# Tuning a minibinder against a HipA domain protein

The target is a HipA domain-containing protein from Bacteroidales, and the sequence used here may cover just one domain of it.

Target sequence: MDLPENFKQYIIKFKEPDDSPTTEIEMIYSEMAAAAGINMMPCFLKEIDGRNHFVTERFDHKNGEKIFSQTLAAIMPGADDYMKPCWIADTLRLPQEDKDQIFIRMVFNYVAGISDDHNKNISFIMDKTGAWRLSPAYDVMFTANAWENSSAHIHSMGVMGKRSALTTRDFVNFAEDFVEEPEKKILQVFML

Starting minibinder, 64 residues: MRISRDDEGRLRVTADAEREDGIIIATVYVPEDVDLEDYDIRLTPKRDDDGNLYEAVLTPRDVQ

Backbone model:
């Protein structure tokens, strides 16, 4: 057998032969997300023949085995509000750390103008004992529309029915009893 | 899926790739002890293959 018994998987997104800096932008946003406290898989740029490609480690494989995972889209088709993953987190009894992560990711996506925050970009993973966790974040990238009008973008996932022009008060109201120290987490995102 | 290593430490692997909306996304399998960041990577399509197969040659950065 040519494959070792224990292996890991990488995903490489290749830069197309155009001048668009898509892979470099994805790397910058991944770094900003990590600085905001978002749990990101390891990622880096790899230069090949003068072009930077985006490389990340897959979260759903470890020690040669696939980890069971489901997107929010698969669990709850049509989910279009950040209240939905909160429901799933309560139902699956996710730890407080994961609930805080949902909140931080929501705030980051809105503040950073990541309006294409659709329900395929949130996943949940289950270990062999049946314990659920929020997966690491992936596919963190602003949309092309963010360049031209970042403050007015309509998000794919709403916040208690609002999809644009959210205020700090909206984030605090969302957090209520779900999130520990929500004002501190909001401030951490704004100070990026 | 094949992995081979030469006497200079280079790894040759097959990669599965898809083209979607002008983006090629490849999945590369490596031994657990390999950190891909430490390697230079060269990807080439398999000869005469019209599918999504590539060969990845991973060269340790300190190779002379």
């Amino acid at each position: 057998m040519d494959l070792p018994e224990n292996f890991k998987q990488y995903i490489i997104k290749f830069k197309e032969p155009d001048d668009s800096p898509t892979t470099e932008i994805e790397m910058i946003y991944s770094e900003m997300a990590a600085a905001a406290g978002i749990n990101m898989m390891p990622c880096f740029l790899k230069e090949i023949d003068g072009r930077n490609h985006f490389v990340t480690e897959r979260f759903d494989h470890k020690n040669g085995e696939k980890i069971f995972s489901q997107t929010l889209a698969a669990i709850m088709p049509g989910a279009d509000d950040y209240m939905k993953p909160c429901w799933i987190a309560d139902t699956l009894r996710l730890p407080q750390e994961d609930k805080d992560q949902i909140f931080i990711r929501m705030v980051f996506n809105y503040v950073a103008g990541i309006s294409d925050d659709h329900n395929k970009n949130i996943s949940f993973i289950m270990d062999k004992t049946g314990a659920w966790r929020l997966s690491p974040a992936y596919d963190v990238m602003f949309t092309a529309n963010a360049w031209e009008n970042s403050s007015a973008h309509i998000h794919s996932m709403g916040v208690m029915g609002k999809r644009s022009a959210l205020t700090t008060r909206d984030f605090v109201n969302f957090a209520e009893d779900f999130v520990e120290e929500p004002e501190k987490k909001i401030l951490q995102v704004f100070m990026l | 899926m094949r992995i081979s290593r030469d006497d200079e430490g280079r790894l040759r692997v097959t990669a599965d790739a898809e083209r979607e909306d002008g983006i090629i996304i490849a999945t590369v399998y490596v031994p657990e002890d390999v950190d891909l960041e430490d390697y230079d990577i060269r990807l080439t399509p398999k000869r005469d293959d019209d599918g999504n197969l590539y060969e990845a040659v991973l060269t340790p950065r300190d190779v002379q």

The site centres on the target strand running from F7 to K13, the loops at either end, and nearby F44, K46 and I48. The binder lays its fourth strand alongside, pairing backbone to backbone. The structures and outcomes that follow are computed predictions, and none has been measured.

Each variant makes one or two swaps in the best design so far, called the parent.

## Y29L

Binder Y29, on the pairing strand, rests against target Q9 and hydrogen bonds to it. The swap leaves the binder's predicted stickiness about the same, so the parent stays.

Leucine gives up the hydrogen bond but touches both F7 and Q9 on the target. The added nonpolar contact may offset the lost polar one.

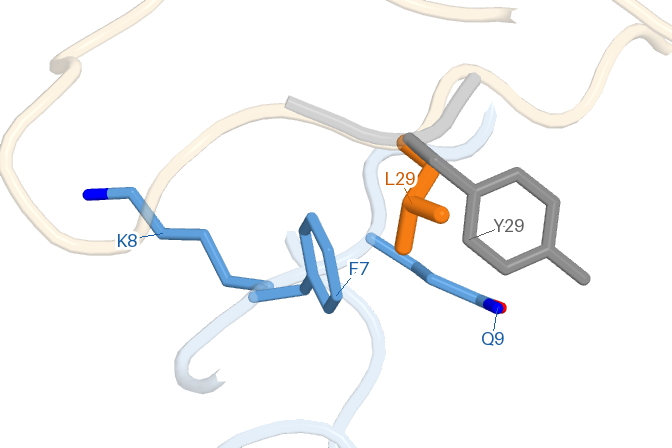
Y29L beside target F7, K8 and Q9, with the old side chain gray, the new one orange and target residues blue. Only one of the repeated predictions is pictured each time, with dashes for its possible hydrogen bonds; the text counts only contacts that most of the models share.

## L36K

In a binder loop, L36 lies against target Y10 and also hydrogen bonds to it through the backbone. The computed call for L36K is a loss, and the swap is dropped.

Lysine leaves Y10 for target F44, and binder E32 and V34 lose their backbone hydrogen bonds to target K8. Leucine against the aromatic ring probably helps position the whole loop.

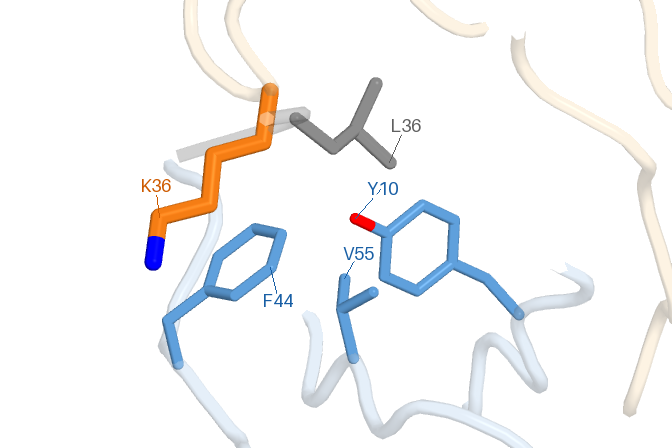
L36K with target Y10, F44 and V55.

## R19Y

R19, on the binder's third strand, has no lasting contact with the target. The R19Y variant is expected to bind about as strongly as the parent and is not kept.

Tyrosine finds no steady partner either, which may explain the tolerance. Binder E32 loses a backbone hydrogen bond to target K8 at no apparent cost.

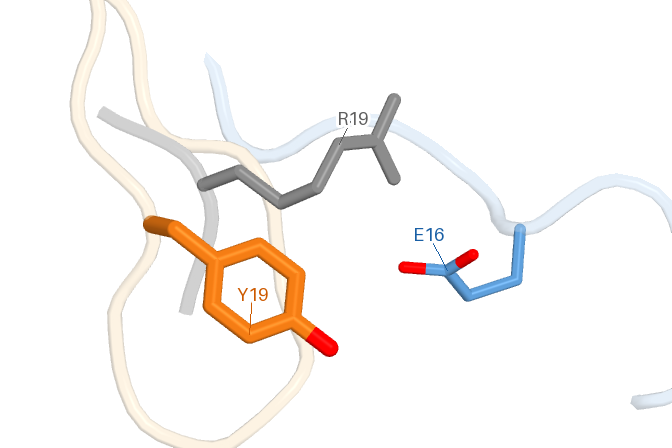
R19Y with target E16.

## A26K+E32M

Binder A26 pairs with the backbone of target I12 and touches F14. In the loop after the strand, binder E32 contacts target N6 and makes backbone hydrogen bonds to N6 and K8. With A26K+E32M in place, predicted binding is far weaker than the parent's, and both swaps are discarded.

The variant cannot be placed reliably on the target. A long, charged lysine might crowd the paired strands, but either swap could be responsible.

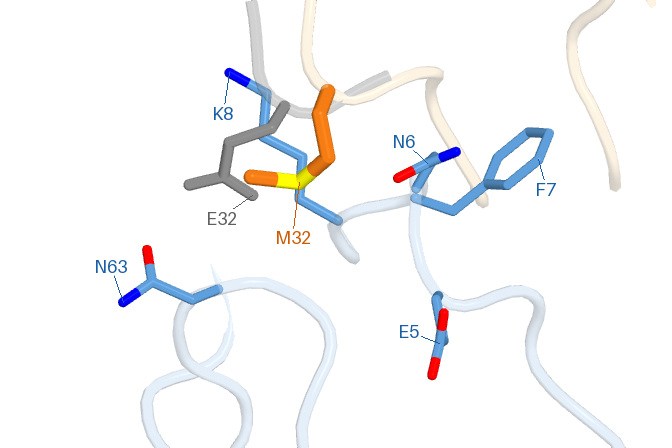
E32M with target E5, N6, F7, K8 and N63.

## E37R

Binder loop residue E37 leans on target F44, while its backbone hydrogen bonds to K46. The E37R variant is predicted to bind better and becomes the parent.

Arginine keeps both interactions, and binder I3 loses contact with target L3, so the contacts do not explain the gain. Arginine's flat, positive tip may suit an aromatic neighbour better than a carboxylate does.

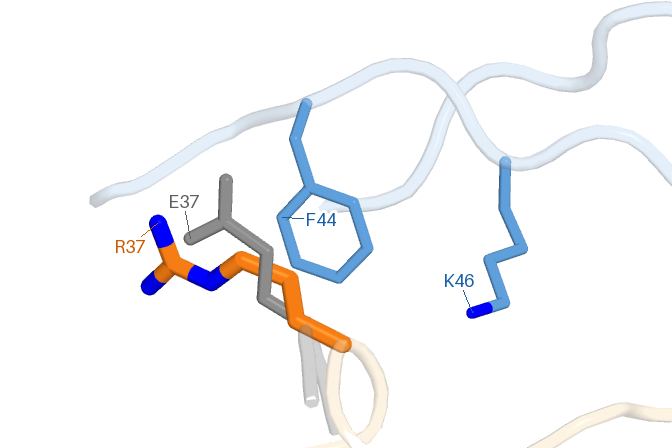
E37R with target F44 and K46.

## R37M

The binder's new R37 touches target F44 and holds K46 through its backbone. Methionine here renders the binder far less sticky in the prediction, so arginine stays.

Methionine makes the same contacts, although neighbouring binder L36 loses its hydrogen bond to target Y10. A long side chain alone seems insufficient, which suggests that arginine's charged tip matters.

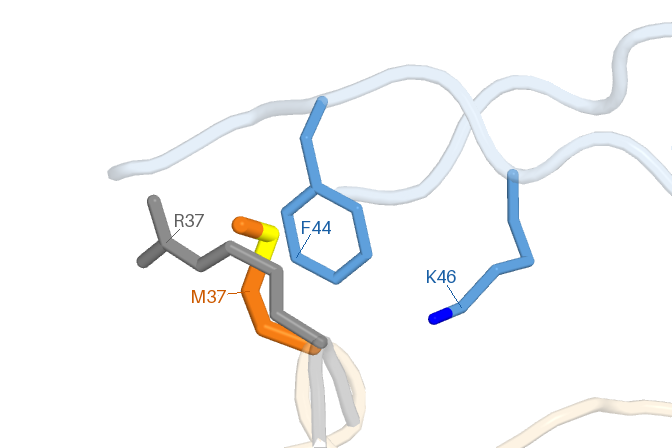
R37M with target F44 and K46.

## T27L

T27, midway along the binder's pairing strand, contacts target Q9. The modelled call for T27L is essentially no change, and threonine remains.

Leucine reaches target I11 instead, apparently trading one contact for another of similar value.

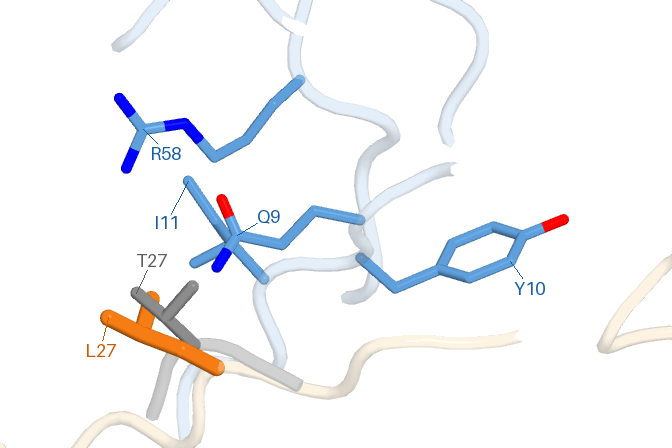
T27L with target Q9, Y10, I11 and R58.

## Y29A+L43P

In this parent, binder Y29 lies against target F7 and Q9, while L43, on the binder's fifth strand, meets target F14. The Y29A+L43P variant is expected to bind more strongly, and both swaps carry forward.

Alanine retains the F7 contact, and proline only grazes F14. Elsewhere, binder I3 settles against target L3 and P4, and binder L53 reaches F14. Smaller side chains may let the surfaces fit more closely, though neither swap can be credited alone.

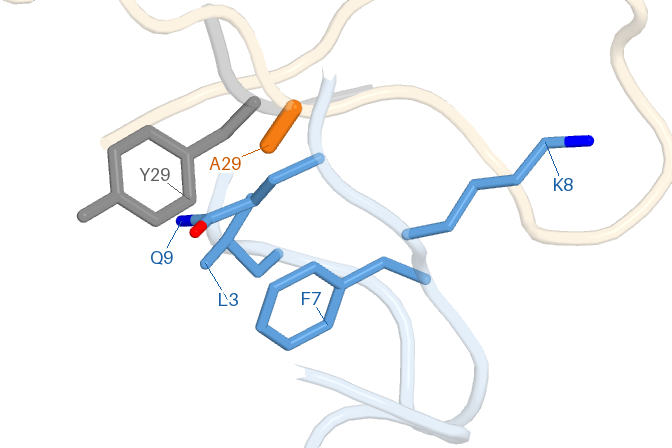
Y29A with target L3, F7, K8 and Q9.

## I41F

Binder I41, also on the fifth strand, sits against target K46 and I48. With I41F in place, modelled binding is weaker than the parent's, so isoleucine stays.

Phenylalanine keeps those partners and adds target I12. Target K46 gains a salt bridge with binder D40 but loses a hydrogen bond to the backbone of binder L36. Despite the new contacts, the larger ring may disturb the fit.

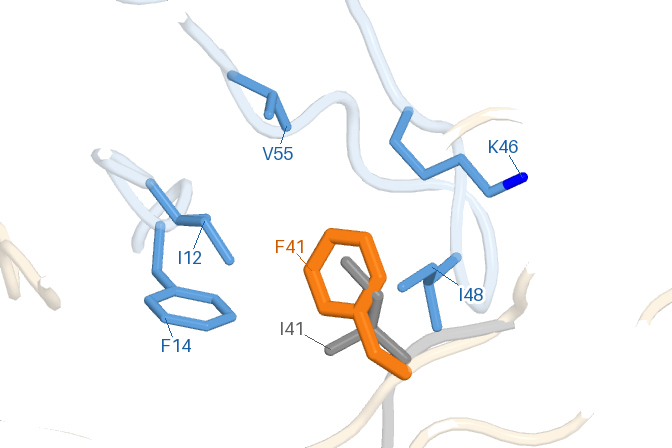
I41F with target I12, F14, K46, I48 and V55.

## P31L

P31 ends the binder's pairing strand and only brushes target P4, N6, F7 and K8. The P31L variant is predicted to bind far worse and is set aside.

No dependable bound arrangement emerges. Proline restricts the backbone, so its value may lie in shaping the turn into the next loop.

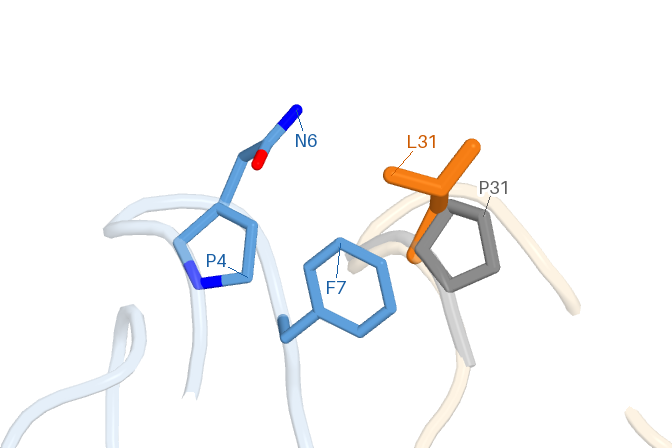
P31L with target P4, N6 and F7.

## P31I

The same binder proline, lightly touching target P4 and N6 through K8, now becomes a beta-branched isoleucine. This makes the modelled binder far less sticky, and proline is retained.

Again the placement on the target is uncertain. Two hydrophobic replacements faring alike supports a role for proline's geometry.

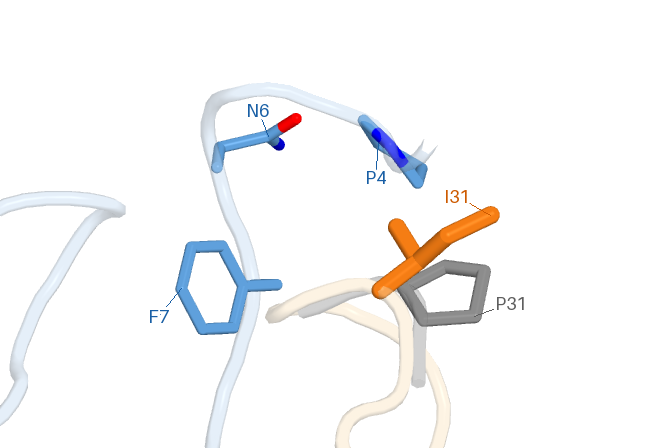
P31I with target P4, N6 and F7.

## M1I+I41T

At the binder's N terminus, M1 touches target L3, while binder I41 contacts target K46 and I48. The computed call for M1I+I41T is a large loss, and neither swap is kept.

Binder I1 still meets target L3, but T41 keeps only I48. Backbone hydrogen bonds from binder E32 to target K8 and from binder R37 to target K46 disappear. Threonine may be too small and polar for this patch, although its effect cannot be separated from that of M1I.

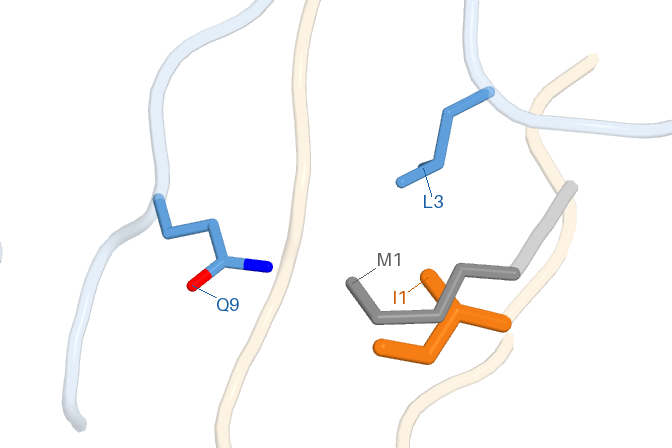
M1I with target L3 and Q9.

## I24L

Near the start of the pairing strand, binder I24 rests against target F14 and hydrogen bonds with it backbone to backbone. The I24L variant is expected to bind more strongly and becomes the parent.

Leucine preserves both interactions, and binder P43 now touches target I48. Moving the side chain's branch point outward may let this hydrophobic cluster settle more snugly.

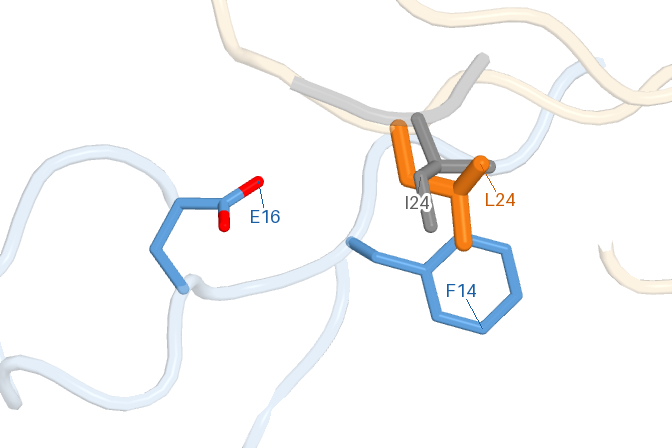
I24L with target F14 and E16.

## L53E

Binder L53 reaches from a loop to target F14. With L53E in place, predicted binding is far weaker than the parent's, so leucine stays.

Glutamate makes no lasting target contact. Binder M1 and I3 also leave target L3, while binder I23 and I25 meet target K13. A charge probably suits the nonpolar surroundings of F14 poorly, shifting the binder.

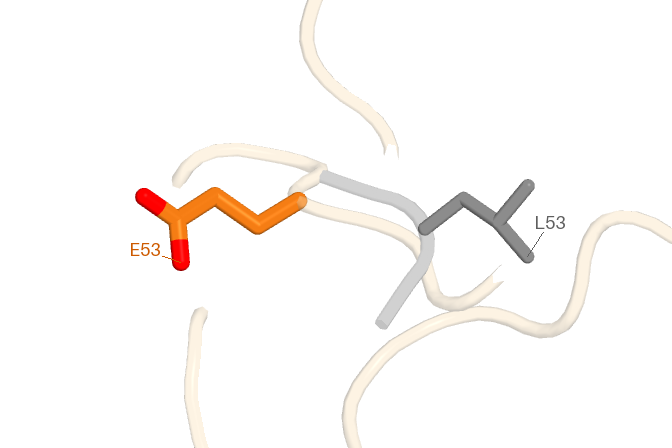
L53E with the old binder laid onto the new pose and no target residue near enough to draw.

## R2Q+D35A

R2, on the binder's first strand, skims target M1 and D2, and binder loop residue D35 skims target K8 and Y10. The R2Q+D35A variant is predicted to bind far worse and is dropped.

Neither replacement holds a steady contact. Binder V28 gains target I12, but binder M1 and I3 lose target L3, and binder L53 loses F14. The original charges may help orient the binder near the target's oppositely charged D2 and K8, though the share of each swap is unknown.

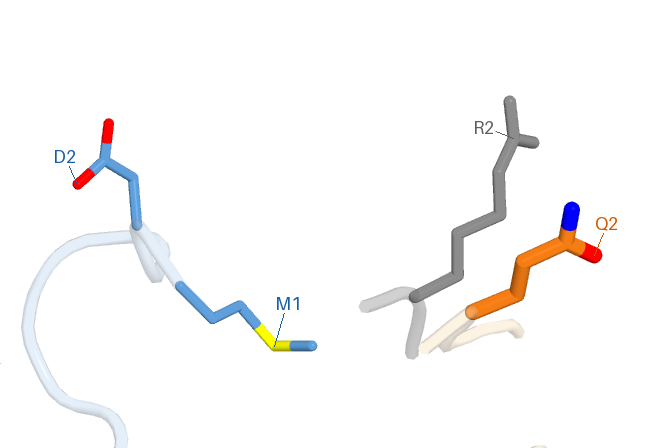
R2Q with target M1 and D2.

## I23V

Binder I23, on the pairing strand, makes only glancing contact with target F14 and E16. Trimming it to valine renders the binder far less sticky in the prediction, and the parent stands.

Valine touches target K13, binder M1 gains target F7, and binder L53 loses F14. That last change may contribute, but the contacts do not readily explain so large an effect.

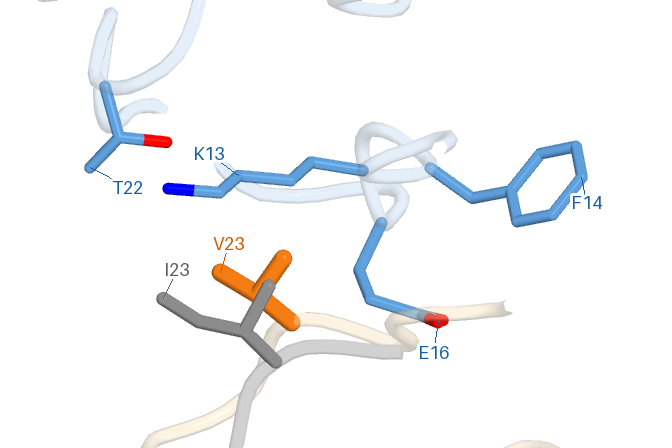
I23V with target K13, F14, E16 and T22.

## L24I+A29G

Binder L24 pairs with and leans on target F14, while binder A29 touches target F7. The computed call for L24I+A29G is a loss, so the parent is unchanged.

Isoleucine keeps the F14 interactions, but binder P43 loses target I48, mirroring the earlier I24L result. Glycine gives up F7 and only brushes target L3, K8 and Q9. Its flexibility may also loosen the strand, although the reversal at position 24 could account for the loss by itself.

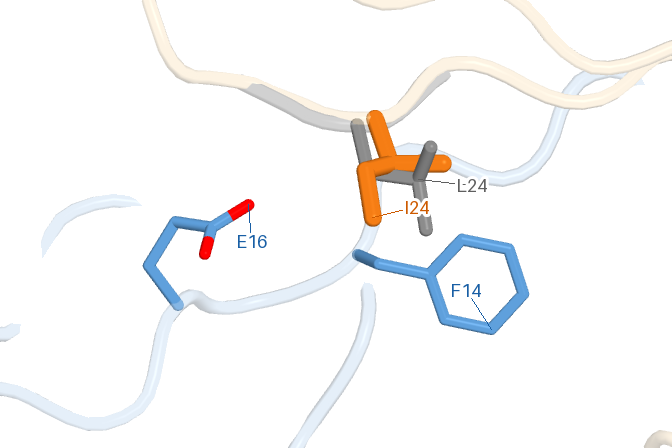
L24I with target F14 and E16.

## The resulting design

The best design is E37R+Y29A+L43P+I24L. It is predicted to bind far better than the starting design, and its interface is modelled with confidence.

Final sequence: MRISRDDEGRLRVTADAEREDGILIATVAVPEDVDLRDYDIRPTPKRDDDGNLYEAVLTPRDVQ

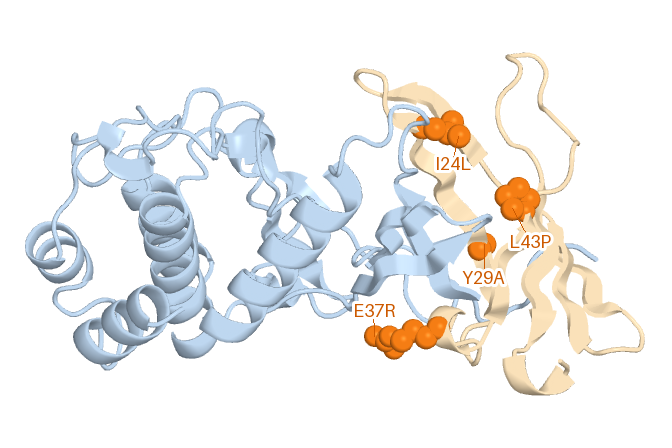
The whole final complex, with the target pale blue, the binder pale orange and side chains that differ from the start as orange spheres.

## What this target wants

The predictions favor a binder that extends the target's sheet. Binder positions 24, 26, 28, 30 and 32 pair with the backbones of target F14, I12, Y10, K8 and N6, respectively. Proline is preferred at binder position 31, probably for its shape. Positions 27 and 29 tolerate leucine, and alanine at 29 is favored together with proline at 43.

Around target F14 and I48, the favored side chains are nonpolar and closely sized: leucine at binder positions 24 and 53, and isoleucine at 23 and 41. In the binder loop after the pairing strand, the predictions prefer leucine at 36 against target Y10 and arginine at 37 against target F44.

They argue against lysine at binder position 36, glutamate at 53, methionine at 37, phenylalanine at 41, and removing the charges at 2 and 35 together. They also caution against treating light contact as freedom to swap: binder I23 and P31 hardly meet the target, yet every replacement tried there sharply weakens predicted binding.